User: The target is an acyl carrier protein from the PVC group of bacteria: MMTVRCRLQEVFRKVFDDPTLQLTDDLSMANFEDWDSVATVQLVLAAEAEFGVRFSMDEVAGIQSAPKFLALIEGCLS

The starting binder is a nanobody: DVQLQASGGGSVQAGGSLRLSCVASQNIDPYDPMGWYRQVPGSQRERVALIFGSSTRYAGSVEGRFTISRDNAKNSIYLQMNNLKPEDSAVYYCRAFLDRSYWGQGTQVTVSS

Backbone model:
């Protein structure tokens, strides 16, 4: 059984086409050049599909790092 | 380590209101989600409300009656519970999603018909 963290890591790996990407606590828009606003939309759509959730625009605006995104997903599922 | 202190439970007649408070021992980033959960004996805790930045989410059974809010200056979240029903009776817990989940102590809400 994959954890929410592992499942989100696979989402990032697919969106960034990097099968070795690690979902680390410091992964963010501020320190990962490939993570721009277009990538955020791609991540959101993929996460919605993976987890069966829908995010509002206000929630998307708060998704600035992997830890924040993971925390939001966990809050939505549990 | 973050400590969460929930309070404000009590007994009330159906149709009444209560306001729960949860105070964190340190600042919590508004984009760290926080929530209220409740549990009746023999069941798992269920999410009642979640706050993330300015976004709020509610269980369908409480939508329109309960309001979650945050006061960043007081490191606190609240749950305003209006038009309470007997099925709202439960132990209520606050939760913060940080490096891991942190839970407050429960506060009992009892609604009599």
């Amino acid at each position: 059984m994959m954890t929410v963290r592992c499942r989100l890591q696979e989402v990032f790996r697919k969106v960034f086409d990097d099968p070795t990407l690690q979902l680390t606590d410091d992964l963010s828009m501020a320190n990962f050049e490939d993570w721009d606003s277009v990538a955020t939309v791609q991540l959101v759509l993929a996460a919605e599909a993976e987890f069966g959730v829908r995010f509002s625009m206000d929630e998307v605006a708060g998704i600035q790092s992997a830890p924040k995104f993971l925390a939001l997903i966990e809050g939505c599922l549990s | 380590d973050v400590q969460l202190q929930a309070s404000g439970g009590g007994s009330v007649q159906a149709g009444g209101s209560l306001r729960l408070s949860c105070v964190a021992s340190q600042n919590i980033d508004p984009y760290d989600p926080m929530g209220w959960y409740r549990q009746v004996p023999g069941s798992q805790r269920e999410r009642v409300a979640l706050i993330f930045g300015s976004s709020t989410r509610y269980a369908g059974s409480v939508e329109g009656r309960f309001t979650i809010s945050r006061d960043n200056a007081k490191n606190s979240i609240y749950l305003q519970m209006n038009n309470l029903k007997p099925e709202d009776s439960a132990v209520y817990y606050c939760r913060a999603f940080l490096d891991r989940s942190y839970w407050g102590q429960g506060t009992q809400v009892t609604v009599s018909s």

Where do they meet?

Reply: The nanobody covers a mostly helical surface near the end of the target sequence. Its CDR1 lies by the target's K68 and A71, CDR2 by E59, G62 and L72, and CDR3 and some framework residues by E74 to S78. Numbering is sequential along each chain, not by an antibody scheme. Every structure, and every verdict on whether a change helps binding, is computed rather than measured.

User: Each step changes the baseline, the best design so far. What does L50->Y do in the binder's CDR2?

Reply: Predicted affinity falls sharply. L50 rests against the target's G75, and with tyrosine the complex cannot be modelled reliably. Glycine lets a partner approach the helix closely, probably leaving little room for a ring.

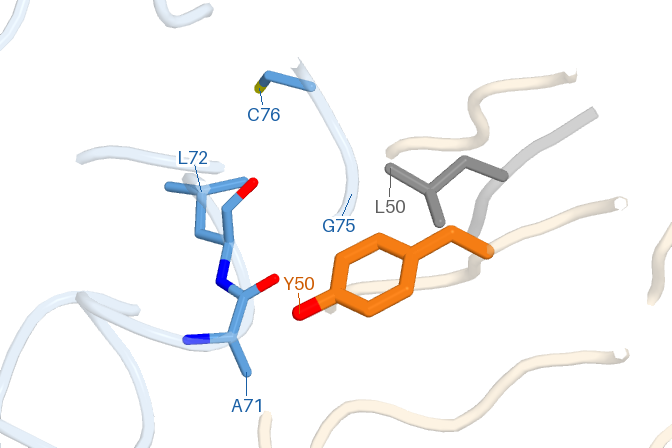
L50->Y near the target's A71, L72, G75 and C76, with the old side chain gray, the new one orange and target residues blue. These views use one predicted model apiece and draw its polar contacts as dashes; the text goes by what most predictions agree on, which may be fewer bonds.

User: What about R57->L, also in CDR2?

Reply: It brings a large fall in predicted affinity. The binder's R57 forms a salt bridge with the target's E59, hydrogen bonds to the backbone of its R54 and touches C76. Leucine's side chain can make neither polar link, which may explain why no dependable pose emerges.

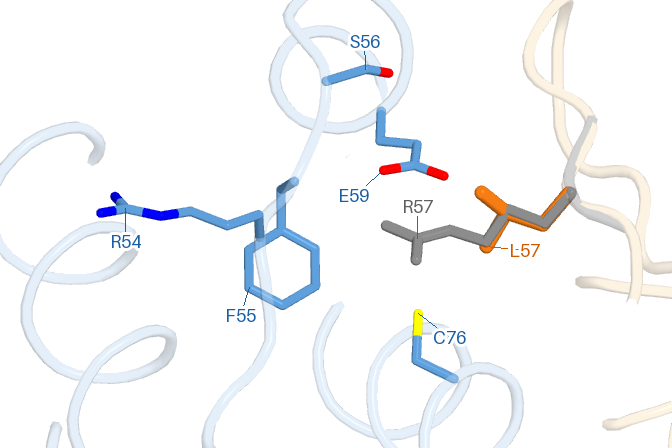
R57->L laid onto the earlier pose, near the target's R54, E59 and C76.

User: And F97->H in CDR3?

Reply: Predicted affinity falls. F97 lies against the target's E74 and G75, whereas histidine only grazes A71 and G75. The binder's Y31 also loses the target's K68, and its R47 loses C76. A smaller, more polar ring seems to cover this patch poorly.

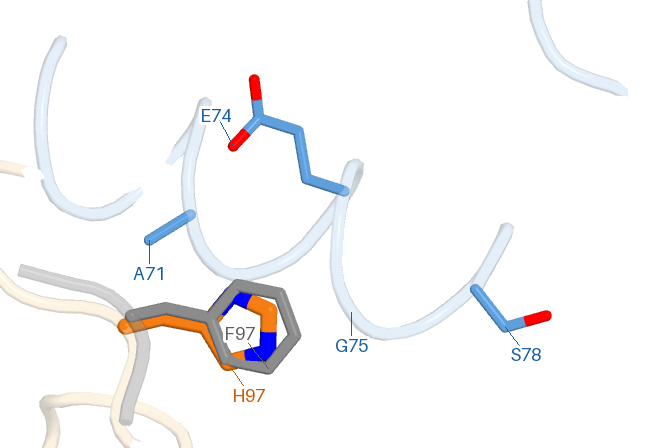
F97->H beside the target's A71, E74, G75 and S78.

User: How does Y31->G fare in CDR1?

Reply: Predicted affinity falls a long way. Y31 covers the target's G62 and K68, and without it the binder's placement is uncertain. Glycine removes that covering surface and may also loosen the loop.

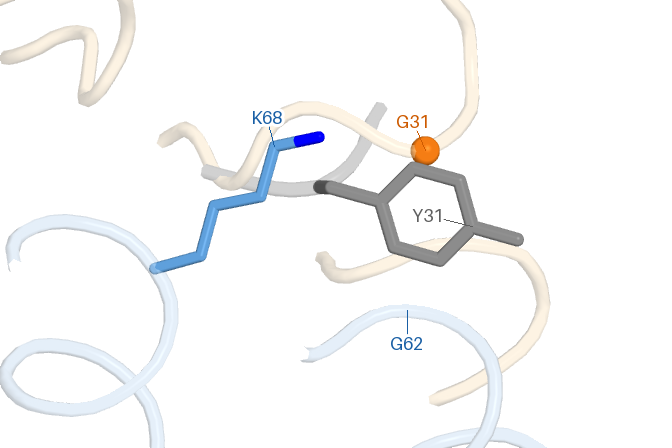
Y31->G beside the target's G62 and K68.

User: What happens with F97->Y?

Reply: The fall in predicted affinity is steep. Tyrosine adds just a hydroxyl to the ring that meets the target's E74 and G75, yet no trustworthy pose results. The extra length or polarity may be hard to accommodate.

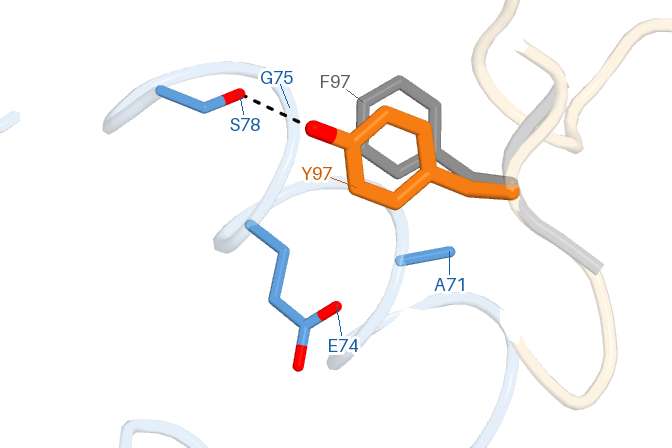
F97->Y beside the target's A71, E74, G75 and S78.

User: Next is S55->H in CDR2.

Reply: Predicted affinity falls heavily. The binder's S55 sits against the target's E59 and hydrogen bonds to it. Histidine can hydrogen bond too, but it gives no reliable complex, perhaps because it is too bulky.

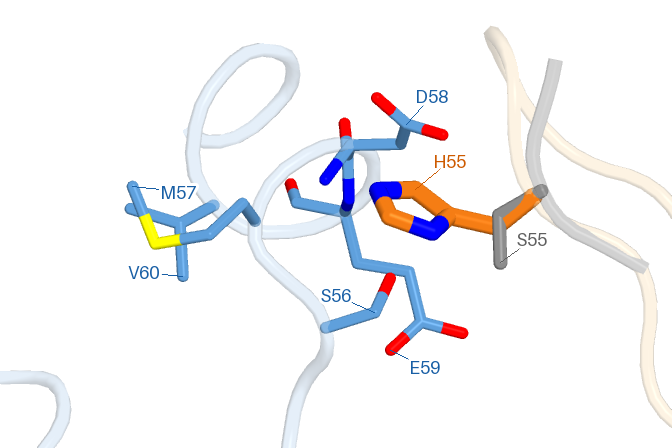
S55->H laid onto the earlier pose, near the target's S56 to V60.

User: What does L50->N do?

Reply: Here predicted affinity falls far below the baseline, and the binding mode is unclear. Asparagine is close to leucine in size, but its amide probably pays to shed water against the target's G75.

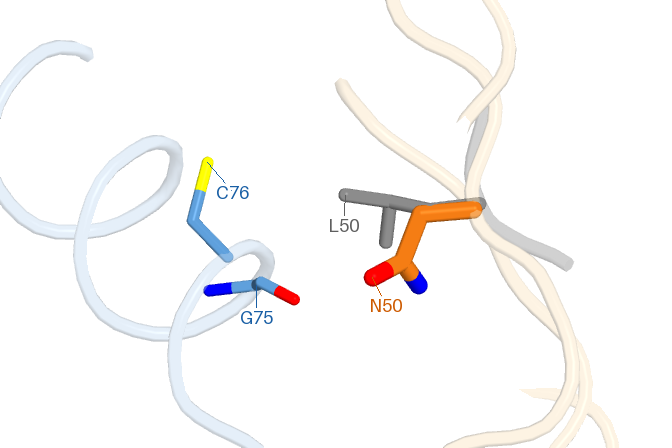
L50->N beside the target's G75 and C76.

User: And D29->Y in CDR1?

Reply: There is a large fall in predicted affinity. D29 forms a salt bridge with the target's K68, which neutral tyrosine cannot replace. The variant has no well-defined pose, so lost charge and added bulk are both possible causes.

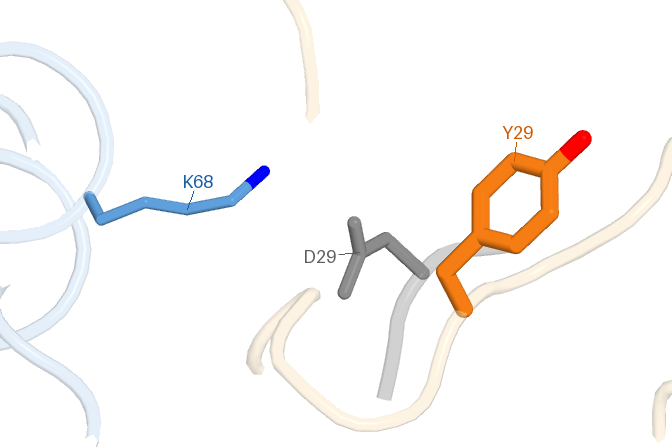
D29->Y laid onto the earlier pose, near the target's K68.

User: How about S55->N?

Reply: Predicted affinity again falls sharply, with no convincing pose. Asparagine, like histidine, could in principle hydrogen bond to the target's E59, but both are larger than serine, which points to limited space.

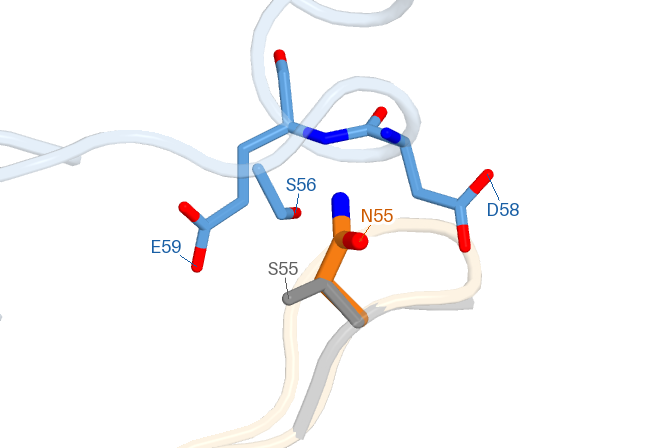
S55->N laid onto the earlier pose, near the target's S56, D58 and E59.

User: What comes of S54->P in CDR2?

Reply: Predicted affinity rises, and this becomes the baseline. The binder's S54 only brushes the target's D58, while proline settles against it. The binder's D29 also nestles against K68, though its R47 stops resting on C76. Proline's ring adds contact surface and may steady the turn.

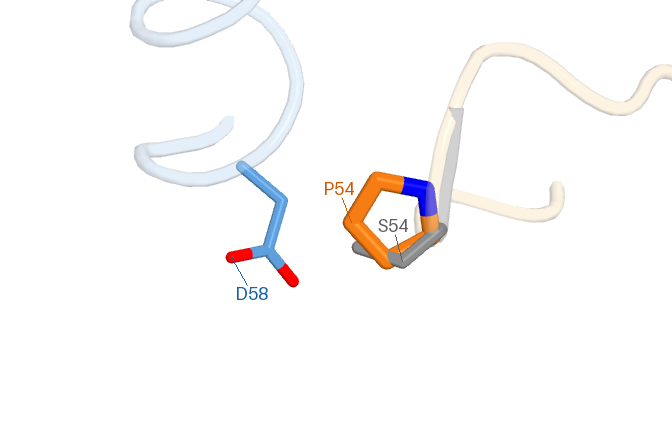
S54->P beside the target's D58.

User: With P54 in place, what does R95->Y do in CDR3?

Reply: Predicted affinity falls steeply. R95 hydrogen bonds to the target's S78, and the tyrosine variant cannot be placed with confidence. A rigid ring probably cannot reproduce arginine's flexible, charged reach.

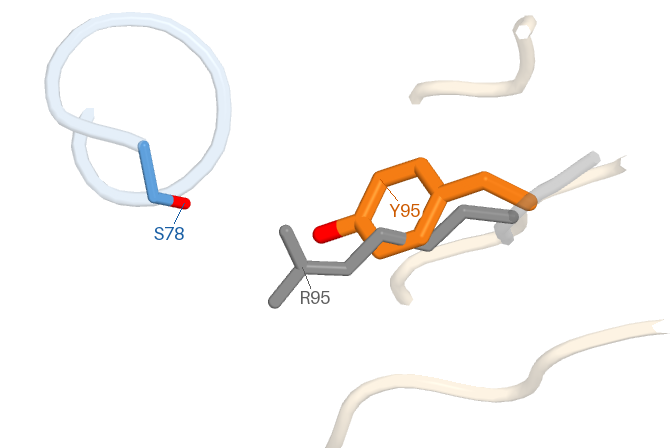
R95->Y laid onto the earlier pose, near the target's S78.

User: And F97->W?

Reply: A large fall in predicted affinity follows. In this baseline F97 touches the target's A71, E74 and G75. Tryptophan keeps E74 and G75 but loses A71, and the binder's D29 sits less snugly against K68. The larger ring may fit badly, though these modest shifts hardly explain so big a drop.

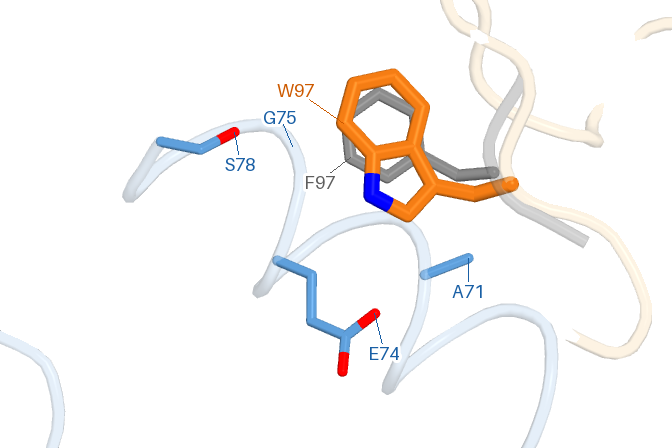
F97->W beside the target's A71, E74, G75 and S78.

User: What about L50->G?

Reply: Predicted affinity falls a great deal, and the pose is unresolved. Removing leucine likely leaves a gap over the target's G75. Taken with tyrosine and asparagine, this suggests a need for a medium-sized nonpolar side chain.

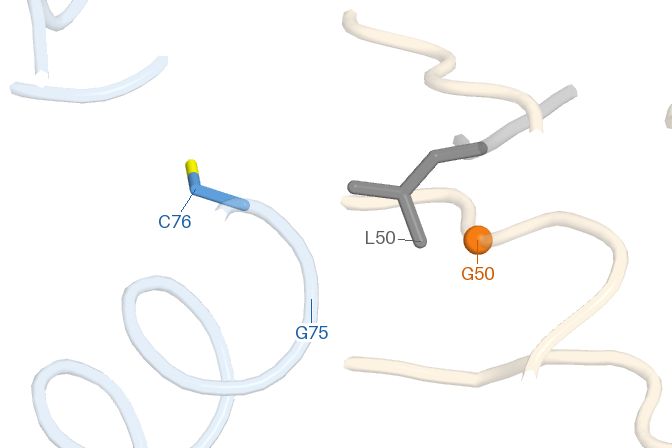
L50->G beside the target's G75 and C76.

User: How does R95->W turn out?

Reply: Predicted affinity falls sharply, leaving no reliable model of the complex. Like tyrosine, tryptophan adds a rigid ring and removes the charged group that reaches the target's S78. Either could be responsible.

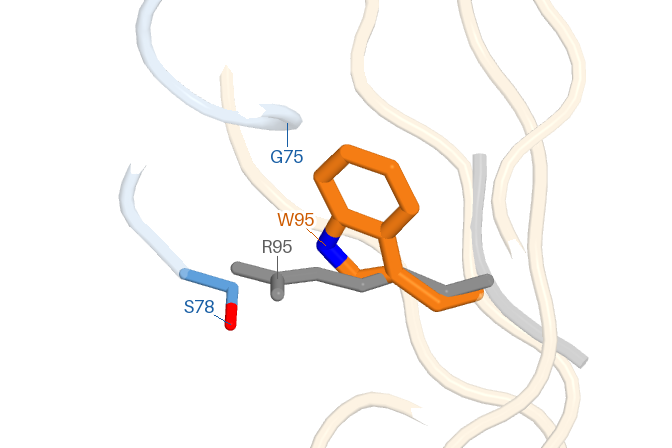
R95->W beside the target's G75 and S78.

User: What does L50->Y do now that P54 is present?

Reply: The fall in predicted affinity is large here too. The pose is again uncertain, so the proline does not appear to make room for a ring against the target's G75.

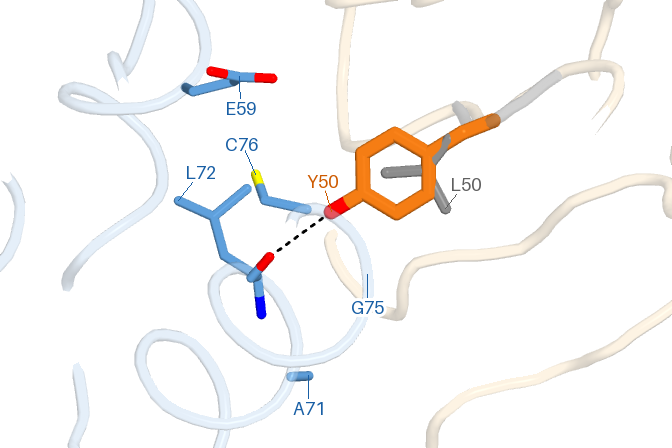
L50->Y near the target's E59, A71, L72, G75 and C76.

User: And D32->W in CDR1?

Reply: Predicted affinity rises strongly, so W32 joins P54 in the baseline. Aspartate's salt bridge with the target's K68 gives way to a broad ring lying across P67, K68 and A71. The binder's P33 also reaches L72, while its Y37 trades packing and a backbone hydrogen bond at S78 for a side-chain hydrogen bond. The binder's D29 loses its close packing with K68 but keeps its salt bridge. Burying proline, alanine and lysine's hydrocarbon stem is plausibly worth more than another charge partner for that lysine.

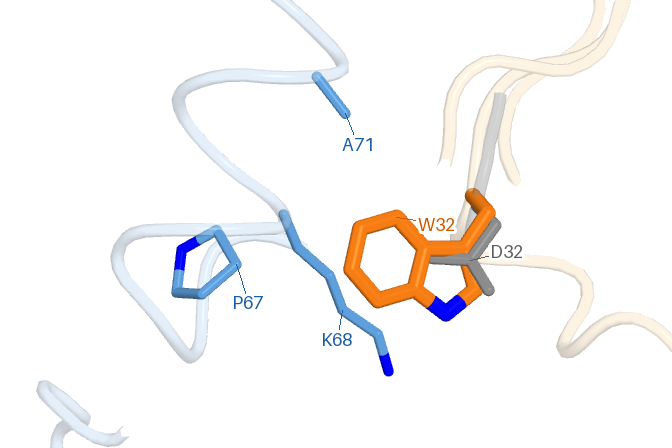
D32->W beside the target's P67, K68 and A71.

User: On that baseline, what about F97->L?

Reply: Predicted affinity stays about level, and F97 is kept. Leucine touches the target's E74 but gives up A71 and G75. Meanwhile the binder's Y37 returns to its earlier contacts with S78, and its R47 rests on C76 again, perhaps compensating. Across the variants, this position seems to suit a nonpolar side chain no bigger than phenylalanine.

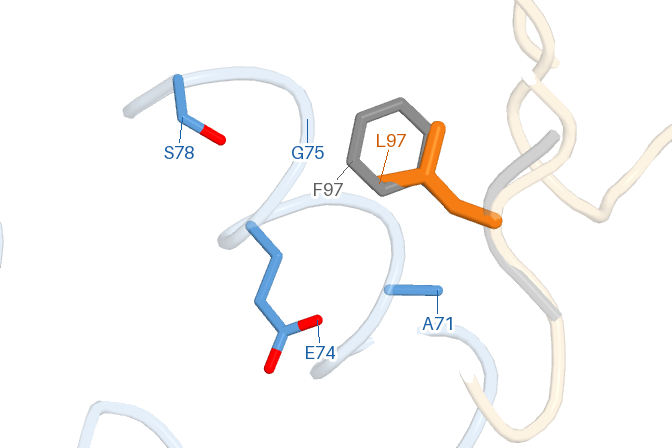
F97->L beside the target's A71, E74, G75 and S78.

User: What happens with Y31->N?

Reply: Predicted affinity falls markedly. Asparagine still touches the target's G62 and K68, while the binder's Y37 loses its hydrogen bond to S78 and its R47 gains contact there. These shifts explain little of so large a loss, but with the glycine result they suggest that tyrosine's broad ring matters.

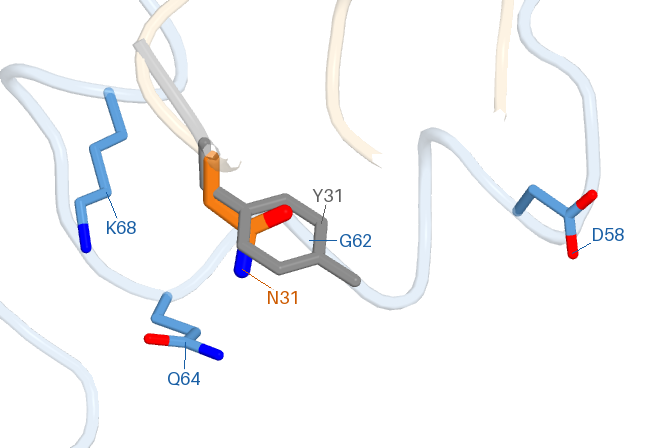
Y31->N near the target's D58, G62, Q64 and K68.

User: And S55->G?

Reply: Predicted affinity is essentially unchanged, so S55 stays. Glycine gives up the hydrogen bond to the target's E59 and only skims D58 and E59. Since histidine and asparagine fare so poorly, small size appears to matter more than that bond.

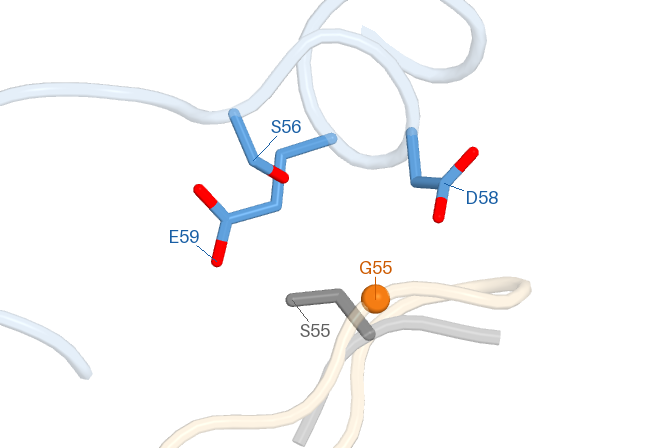
S55->G beside the target's S56, D58 and E59.

User: Which design is best overall?

Reply: The one carrying S54->P and D32->W, which has a confidently modelled interface and far higher predicted affinity than the start: DVQLQASGGGSVQAGGSLRLSCVASQNIDPYWPMGWYRQVPGSQRERVALIFGPSTRYAGSVEGRFTISRDNAKNSIYLQMNNLKPEDSAVYYCRAFLDRSYWGQGTQVTVSS

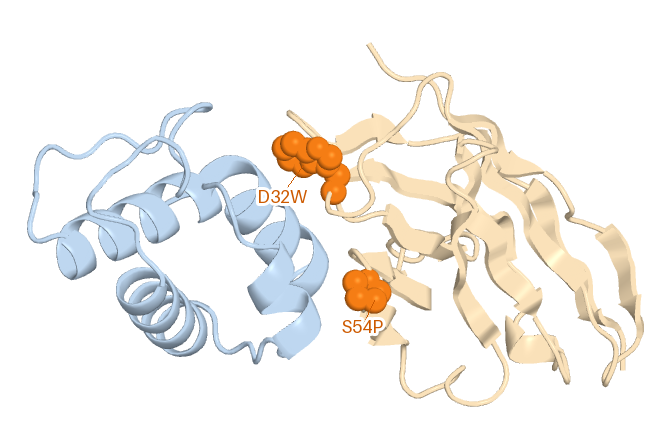
The final complex, with the target pale blue, the binder pale orange and the changed side chains P54 and W32 as orange spheres.

User: What does this target want from a binder?

Reply: The predictions favor broad rings in CDR1, with W32 over the target's P67, K68 and A71, and Y31 over G62 and K68. They favor nonpolar side chains of the right size around the target's G75: leucine at binder position 50, and phenylalanine or leucine at 97. Near the target's D58 and E59, they favor proline at binder position 54 and serine or glycine at 55.

They also favor keeping the binder's D29 for the target's K68, its R57 for E59 and the R54 backbone, and its R95 for S78, although only uncharged replacements are tested there. The binder's P33, Y37, R47 and F52 make contacts too, but no step changes them.

The changes to avoid, by these predictions, are removing those charges, shrinking Y31, enlarging S55, putting tyrosine, asparagine or glycine at 50, and putting a larger or more polar ring at 97.